# Reading a nanobody interface on adenylate kinase

A valine on a surface loop lay at the heart of this site, with a greasy leucine nearby and charged side chains around the rim. The target was adenylate kinase from Actinomycetota, and the binder was a nanobody. None of these binders was made or assayed, so every structure and outcome was computed.

Target sequence: MRIIILGAPGAGKGTQAQMLCEKFGIPQISTGAIFRENVAAGTELGKLAQGYIDEGRFVPDEITDALVRDRLHQDDTQDGFLLDGYPRTLAQVASLDEILLEQGHVVDIVLELVTDKDELVQRLLKRAEIEGRADDTADVISHRMDVYAEQTKPLSRVYEQRGILARVDGMGTVDEVQERLLEAIRSR

Starting nanobody, numbered sequentially along the chain: QVKLEESGGGSVQTGGSLRLTCAASGRLDNIILIGWFRQAPGKEREFVSGILWEVGRTGYADSVKGRFTISRDNAKNTVDLQMNSLKPEDTAIYYCAALSRRNLLQLNKKEPYWGQGTQVTVSS

A model of the two together, with the target as the first chain:
């Protein structure tokens, strides 16, 4: 089972993804974890990516795609995975298609957690207070959500046109949202 | 269901070319991928090339990149594999395969629809 999960910051995406991965016995793959693993291992790609991050520069798609390609060729991903945080652009959608096709694989389903912007802003403000982040204001959080929505809209549209997108209500308890995600997978 | 019929196999010398054709018929409305796999004697079946059916994006195994070209004809519902610069290592039975959305999501064991296969033999 090869899954992409989409969701705005603070939507509970990470918790839901972990629970799905445990249930299906598949690895959760995030670009953040891939970067950290490659940096820790001292790989050539990890050094290149870290160089951009240290200079405050955006990591080019070529490097991100190469890291994802390397990760998806490892043995533990051959029977499935859940991708979190990739793809984030239409170019990365095309790159992911190519990476999977090199192995005769496809994405099975894209799960999009749909959330209420106002409620999510309040959740993030509460978390920022607990963590002591004074810079996170309602306006900053709201702007980040608008940016996320605009960046994700084209991806959702492409996967919807392919007939593999499932939009799932991300509001409610962890267990309620998880059950909706499982039902979306079963009904496909 | 989906029915796949391969044609175009045969024998050639090293450096030669062959064109395989896969004719698809039946219910194609849920097909995600049509492509080619091959199985050499004593080896496991391996992916060669495929097309994401509705998107039209093509993909190739590393061992055939630059030598093989996959294409489709929507009017005939055929998928062709042009094989150039053939090597003895390309000797195998070539199978057309189709992967449907239903096959991806209904079973723990995903089974593509398979053709009967066509032999390709490359001699030195």

At the outset, the binder's CDR1 and CDR3 touched the target's Val106. CDR2 reached the target's Asp97 and Arg162, while framework Phe47 covered the target from Leu101 to Gly104. Each step was compared with the best design so far, which we will call the reference.

## 1. Position 33

We began with methionine in place of Leu33 in CDR1, which was flagged as a possible affinity gain. Both side chains packed against the target's Leu101 and Val106, so flexible methionine may simply have fitted that patch better. This became the reference.

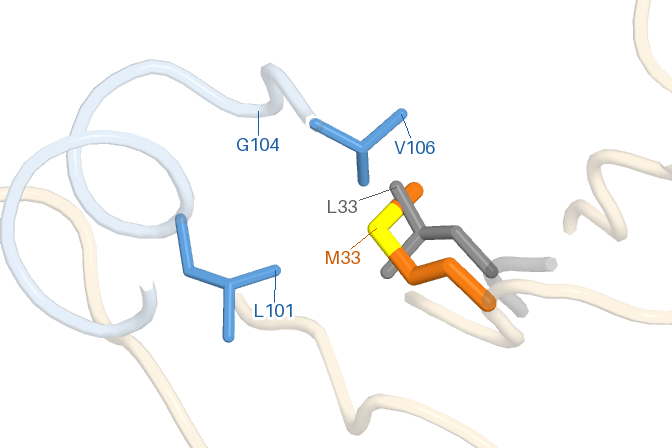
Methionine in place of Leu33 beside target Leu101, Gly104 and Val106, with the old side chain gray, the new orange and the target blue. Throughout, dashed lines are the polar contacts of just the one model drawn; a bond that most other predictions lack is treated as absent in the text.

## 2. Positions 52 and 105

With tyrosine in place of Leu52 and arginine in place of Leu105, the binder was expected to bind far less tightly. The CDR2 leucine had rested on the target's Asp97 and Leu101, and the CDR3 leucine on its Asp108 and Arg188. No reliable pose emerged, and either added bulk or added charge could have been responsible. The reference stood.

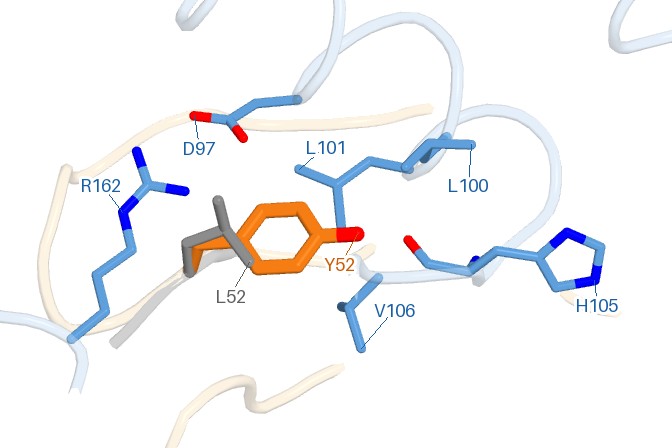
Tyrosine in place of Leu52, overlaid on the earlier pose near target Asp97 and Leu101.

## 3. Positions 32 and 104

Leucine in place of Ile32 and isoleucine in place of Leu104 were together predicted to enhance affinity. In CDR1, position 32 stayed on the target's Val106. In CDR3, position 104 gave up a faint touch on the target's Val106 and Asp108. These contacts did not explain the gain, but both mutations were carried forward.

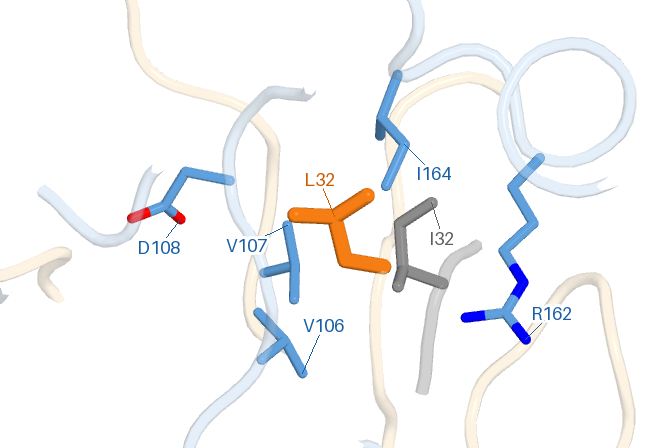
Leucine in place of Ile32, near target Val106 and Ile164.

## 4. Position 55

Aspartate in place of Val55 in CDR2 raised a flag for a large possible affinity loss. Valine had leaned on the target's Arg162. An acid might seem a natural partner for arginine, yet the model found no convincing pose, and valine stayed.

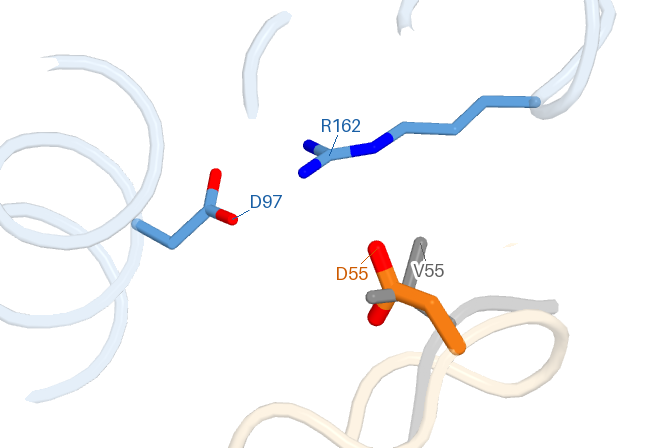
Aspartate in place of Val55, overlaid on the earlier pose near target Asp97 and Arg162.

## 5. Positions 55 and 108

With aspartate in place of Val55 and glycine in place of Asn108 in CDR3, tighter binding was expected. Asp55 made no lasting contact, and Gly108, like the asparagine, only grazed the target's Met1 and Phe24.

The interface shifted elsewhere. The binder's Glu54 gained a salt bridge to the target's Arg162, Leu32 reached the target's Ile164, and Ile104 met its Met1, while Leu52 and Arg57 shed some packing. Since aspartate alone had fared badly, glycine made the difference in this background, perhaps by letting CDR3 bend differently. The pair entered the reference.

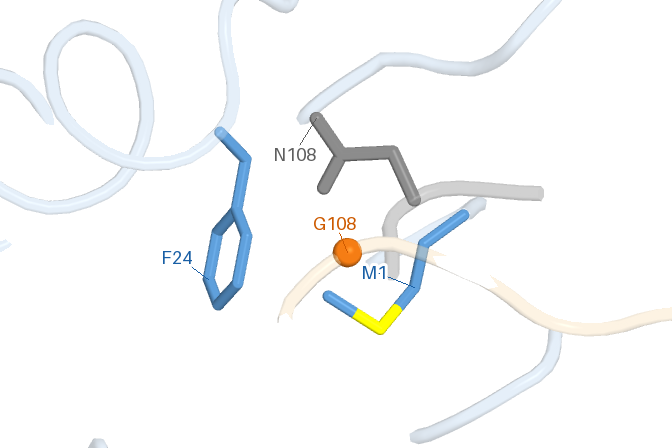
Glycine in place of Asn108 near target Met1 and Phe24, with the old binder overlaid on the new pose.

## 6. Position 108

Alanine in place of Gly108 was predicted to reduce affinity sharply, and it left no trustworthy pose. Glycine had scarcely brushed the target's Met1 and Phe24, so the loop may now have depended on its backbone freedom. We kept glycine.

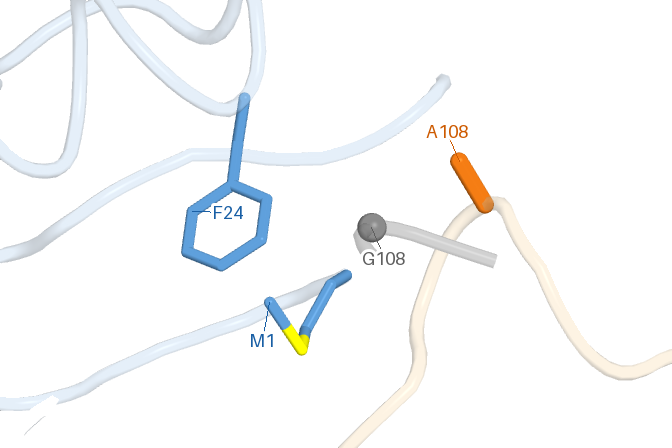
Alanine in place of Gly108, overlaid on the earlier pose near target Met1 and Phe24.

## 7. Positions 99 and 101

Glycine in place of Leu99 and glutamine in place of Arg101, both in CDR3, signalled a large possible affinity loss. Leucine had covered the target's His105 and Val106. Arginine had hydrogen-bonded to the backbone of the target's Arg162 and packed on its Gly163 and Ile164. The variant had no dependable pose, possibly because glycine left a gap, although the mutations could not be separated. Neither was kept.

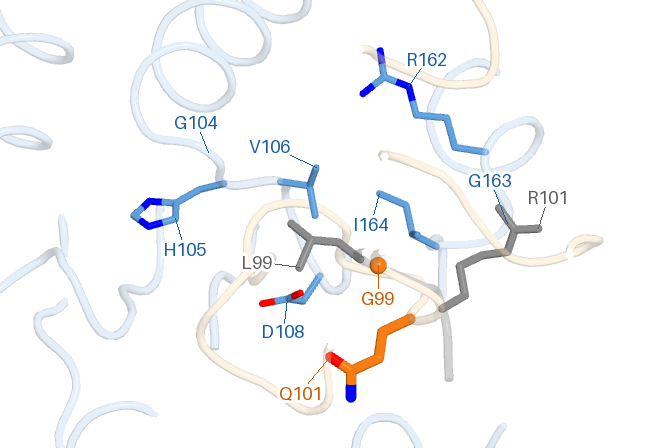
Glycine in place of Leu99 and glutamine in place of Arg101, overlaid on the earlier pose near target His105, Val106 and Arg162.

## 8. Positions 32 and 50

With glutamate in place of Leu32 and leucine in place of Gly50, much weaker binding was expected. Leu32 had sat on the target's Val106 and Ile164, an unwelcoming spot for a charge. Gly50 in CDR2 had skimmed the target's Leu101, perhaps with little room to grow. Either could explain the lack of a credible pose, and the reference held.

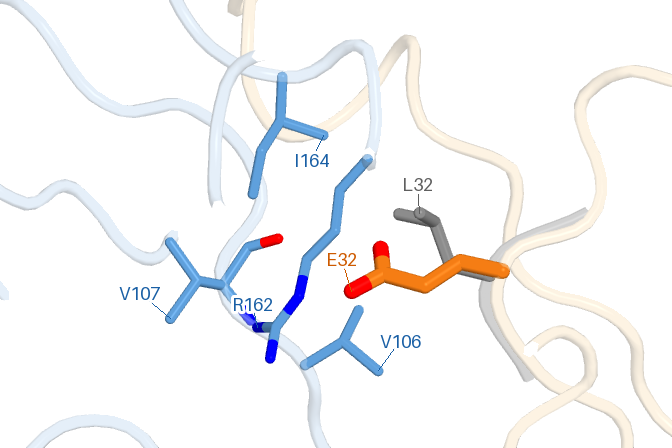
Glutamate in place of Leu32, overlaid on the earlier pose near target Val106 and Ile164.

## 9. Positions 51 and 108

Arginine in place of Ile51 and alanine in place of Gly108 were judged strongly affinity-reducing in the model, which settled on no pose. Ile51 in CDR2 had only grazed the target's Leu101. Because alanine alone had already done as much, we learned little about the arginine. Both were dropped.

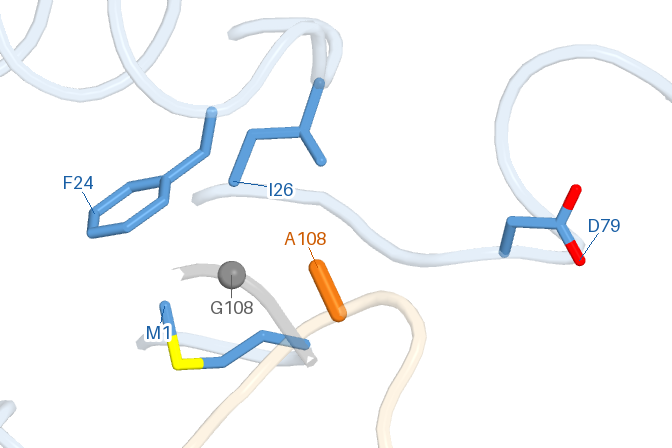
Alanine in place of Gly108, overlaid on the earlier pose near target Met1 and Phe24.

## 10. Position 57

Lysine in place of Arg57 in CDR2 was flagged for a large predicted drop in affinity. Like arginine, it formed a salt bridge with the target's Asp97 and lay near the like charge of its Arg162.

Around it, however, Glu54 lost its bridge to the target's Arg162, and Met33 and Leu99 lost some packing. Asp55 took over that bridge but came close to the target's acidic Asp97, while Lys65 paired with the target's Glu102. Positive charge alone seemed insufficient, and arginine's broad, flat tip may have organized this corner. Arginine stayed.

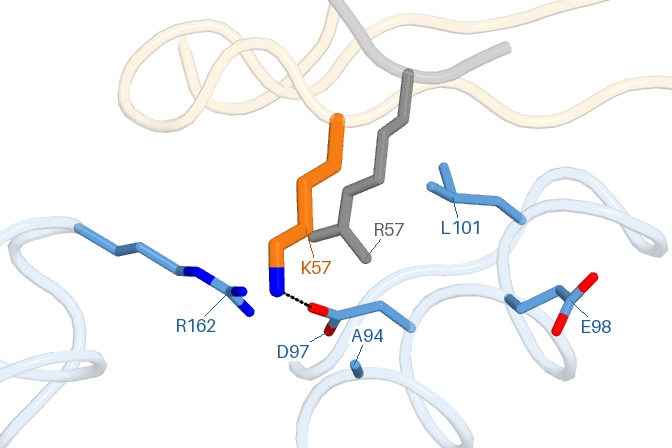
Lysine in place of Arg57, near target Asp97, Glu98 and Arg162.

## 11. Position 112

With glycine in place of Pro112 in CDR3, the binder was expected to hold far less tightly. Neither residue had a steady target contact, but the binder's Lys110 lost its packing and salt bridge with the target's Asp108. Rigid proline may have braced the loop, and it was retained.

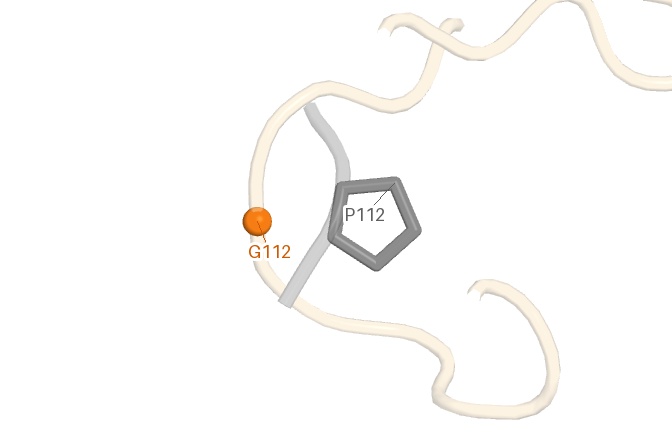
Glycine in place of Pro112, with the old binder overlaid on the new pose and no target residue near enough to draw.

## 12. Positions 57 and 107

Leucine in place of Arg57 and valine in place of Leu107 were predicted to cut affinity steeply, with no reliable pose. Leucine could not replace arginine's bridge to the target's Asp97, whereas Leu107 in CDR3 had merely brushed the target's Phe24. That made position 57 the likelier cause, without proving it. The reference was unchanged.

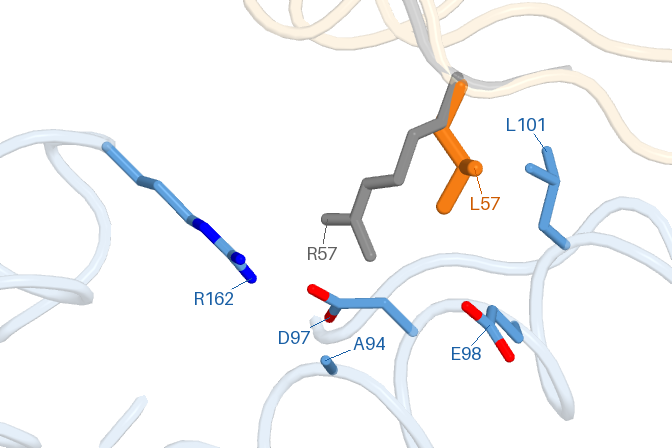
Leucine in place of Arg57, overlaid on the earlier pose near target Asp97 and Glu98.

## 13. Positions 33 and 103

Leucine in place of Met33 and serine in place of Asn103 drew a flag for a possible affinity loss. Methionine had touched the target's Leu101 and Gly104, while leucine touched its Leu101 and Val106. Position 103 in CDR3 had no stable contact either way. The result agreed with the earlier preference for methionine, though serine may have contributed. Neither was adopted.

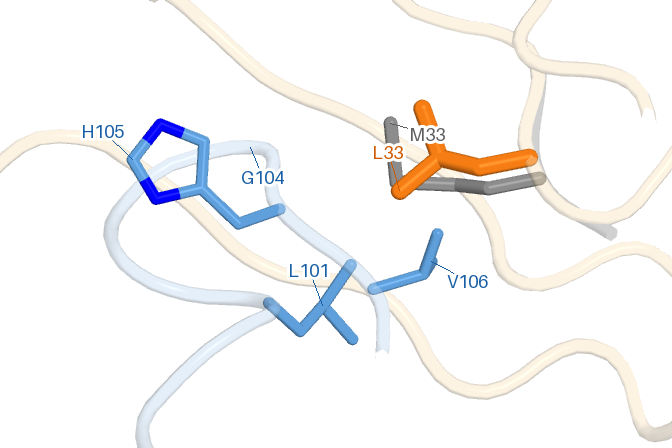
Leucine in place of Met33, near target Leu101, Gly104 and Val106.

## 14. Positions 54 and 107

With leucine in place of Glu54 in CDR2 and tyrosine in place of Leu107, expected binding was much weaker. Leucine still packed on the target's Arg162 but could not form glutamate's salt bridge, and tyrosine lost the light touch on the target's Phe24. The missing charge pair was a plausible cause, and the reference stood.

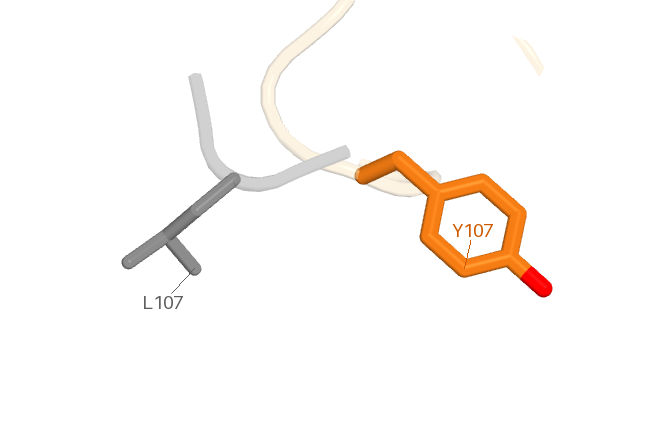
Tyrosine in place of Leu107, with the old binder overlaid on the new pose and no target residue near enough to draw.

## 15. Position 52

Tryptophan in place of Leu52 was computed to be strongly affinity-reducing. Leucine had nestled against the target's Leu101, and the variant found no convincing pose. Taken with the earlier tyrosine, this suggested too little room for an aromatic ring. Leucine stayed.

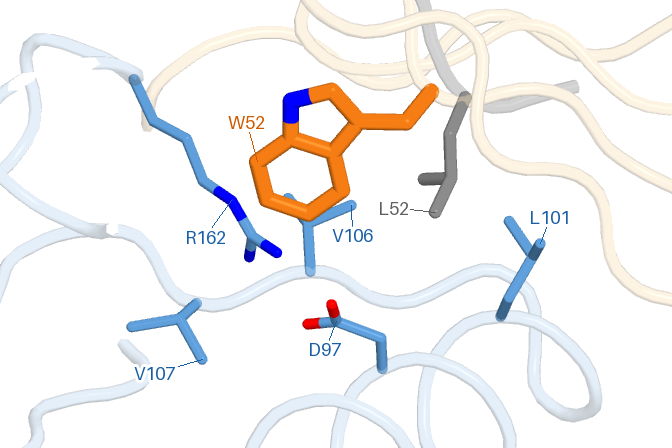
Tryptophan in place of Leu52, near target Asp97, Leu101 and Val106.

## 16. Positions 99 and 101

Arginine in place of Leu99 and valine in place of Arg101 were flagged as a possible affinity gain. Arg99 kept the packing on the target's His105 and Val106 and added a hydrogen bond to its Gly104 backbone, despite approaching the like charge of its Arg2. Val101 gave up the bond to the target's Arg162 backbone but stayed on its Ile164.

Elsewhere, Arg57 gained a bridge to the target's Glu98, and Ile104 left the target's Met1. The new polar contacts may have outweighed the losses, though neither mutation could claim the credit alone. Both joined the reference.

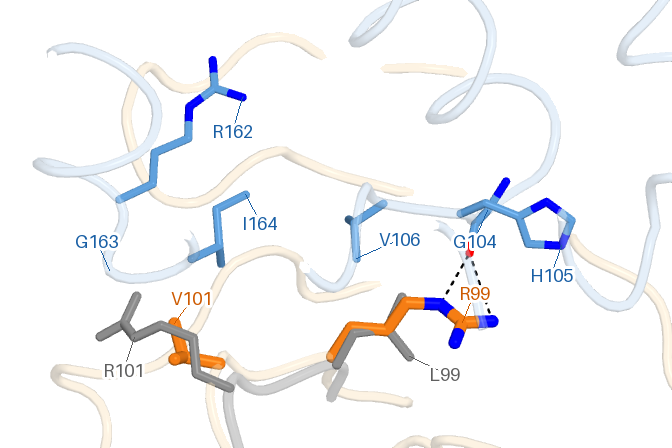
Arginine in place of Leu99 and valine in place of Arg101, near target Gly104, His105, Val106 and Ile164.

## 17. Positions 99 and 111

With glycine in place of Arg99 and proline in place of Glu111, far looser binding was expected, and no credible pose appeared. Glycine removed the side chain that had lain along the target's Gly104, His105 and Val106. Glu111 had no steady contact, but proline could have distorted CDR3. Both were set aside.

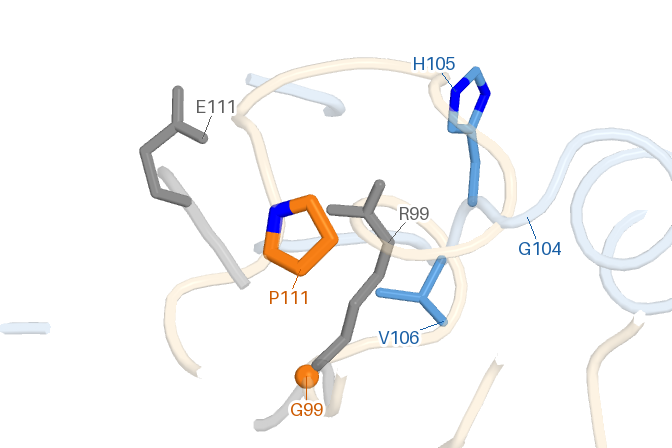
Glycine in place of Arg99 and proline in place of Glu111, overlaid on the earlier pose near target Gly104, His105 and Val106.

## 18. Positions 54 and 99

Leucine in place of Glu54 and glycine in place of Arg99 were predicted to lower affinity greatly, leaving no dependable pose. They removed both the charged partner of the target's Arg162 and the side chain covering its His105 and Val106. Either loss might have sufficed, and the reference held.

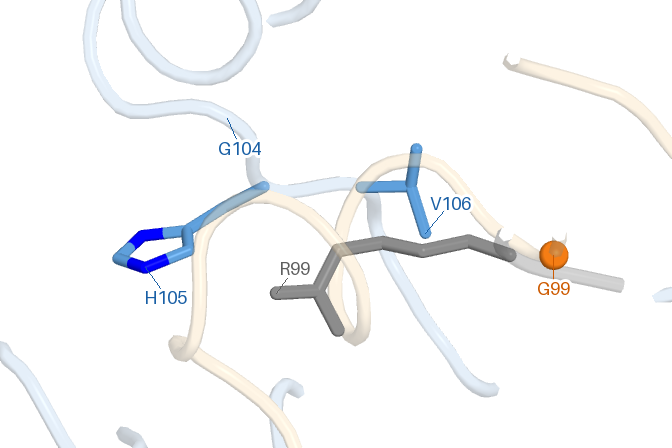
Glycine in place of Arg99, overlaid on the earlier pose near target Gly104, His105 and Val106.

## What the predictions favored

The best design came from step 16 and carried the mutations to Leu32, Met33, Asp55, Arg99, Val101, Ile104 and Gly108. It was predicted to bind far better than the start, with a confidently modelled interface.

Final sequence: QVKLEESGGGSVQTGGSLRLTCAASGRLDNILMIGWFRQAPGKEREFVSGILWEDGRTGYADSVKGRFTISRDNAKNTVDLQMNSLKPEDTAIYYCAARSVRNILQLGKKEPYWGQGTQVTVSS

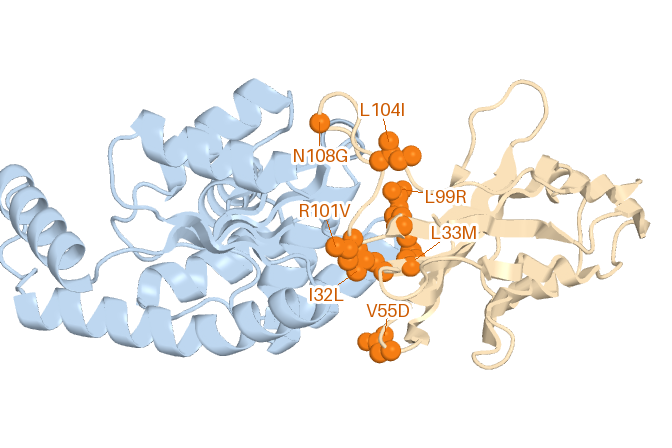
The final complex, with the target pale blue, the binder pale orange and side chains that differ from the start as orange spheres.

The predictions favored nonpolar, non-aromatic side chains at binder positions 32, 33, 52 and 101 over the target's Leu101, Val106 and Ile164, alongside framework Phe47, which was never varied. Position 99 suited a substantial side chain, with arginine both packing and bonding to the target's backbone. At the rim, they favored Glu54 opposite the target's Arg162, Arg57 opposite its Asp97 and Glu98, and Lys110 against its Asp108. Gly108 and Pro112 in the binder appeared to matter through loop shape.

The clearest things to avoid were tryptophan at 52, lysine at 57, alanine at 108, glycine at 112, and aspartate at 55 without glycine at 108. Glycine at 99, leucine at 54 and glutamate at 32 were also disfavored, though each was tried only alongside another mutation.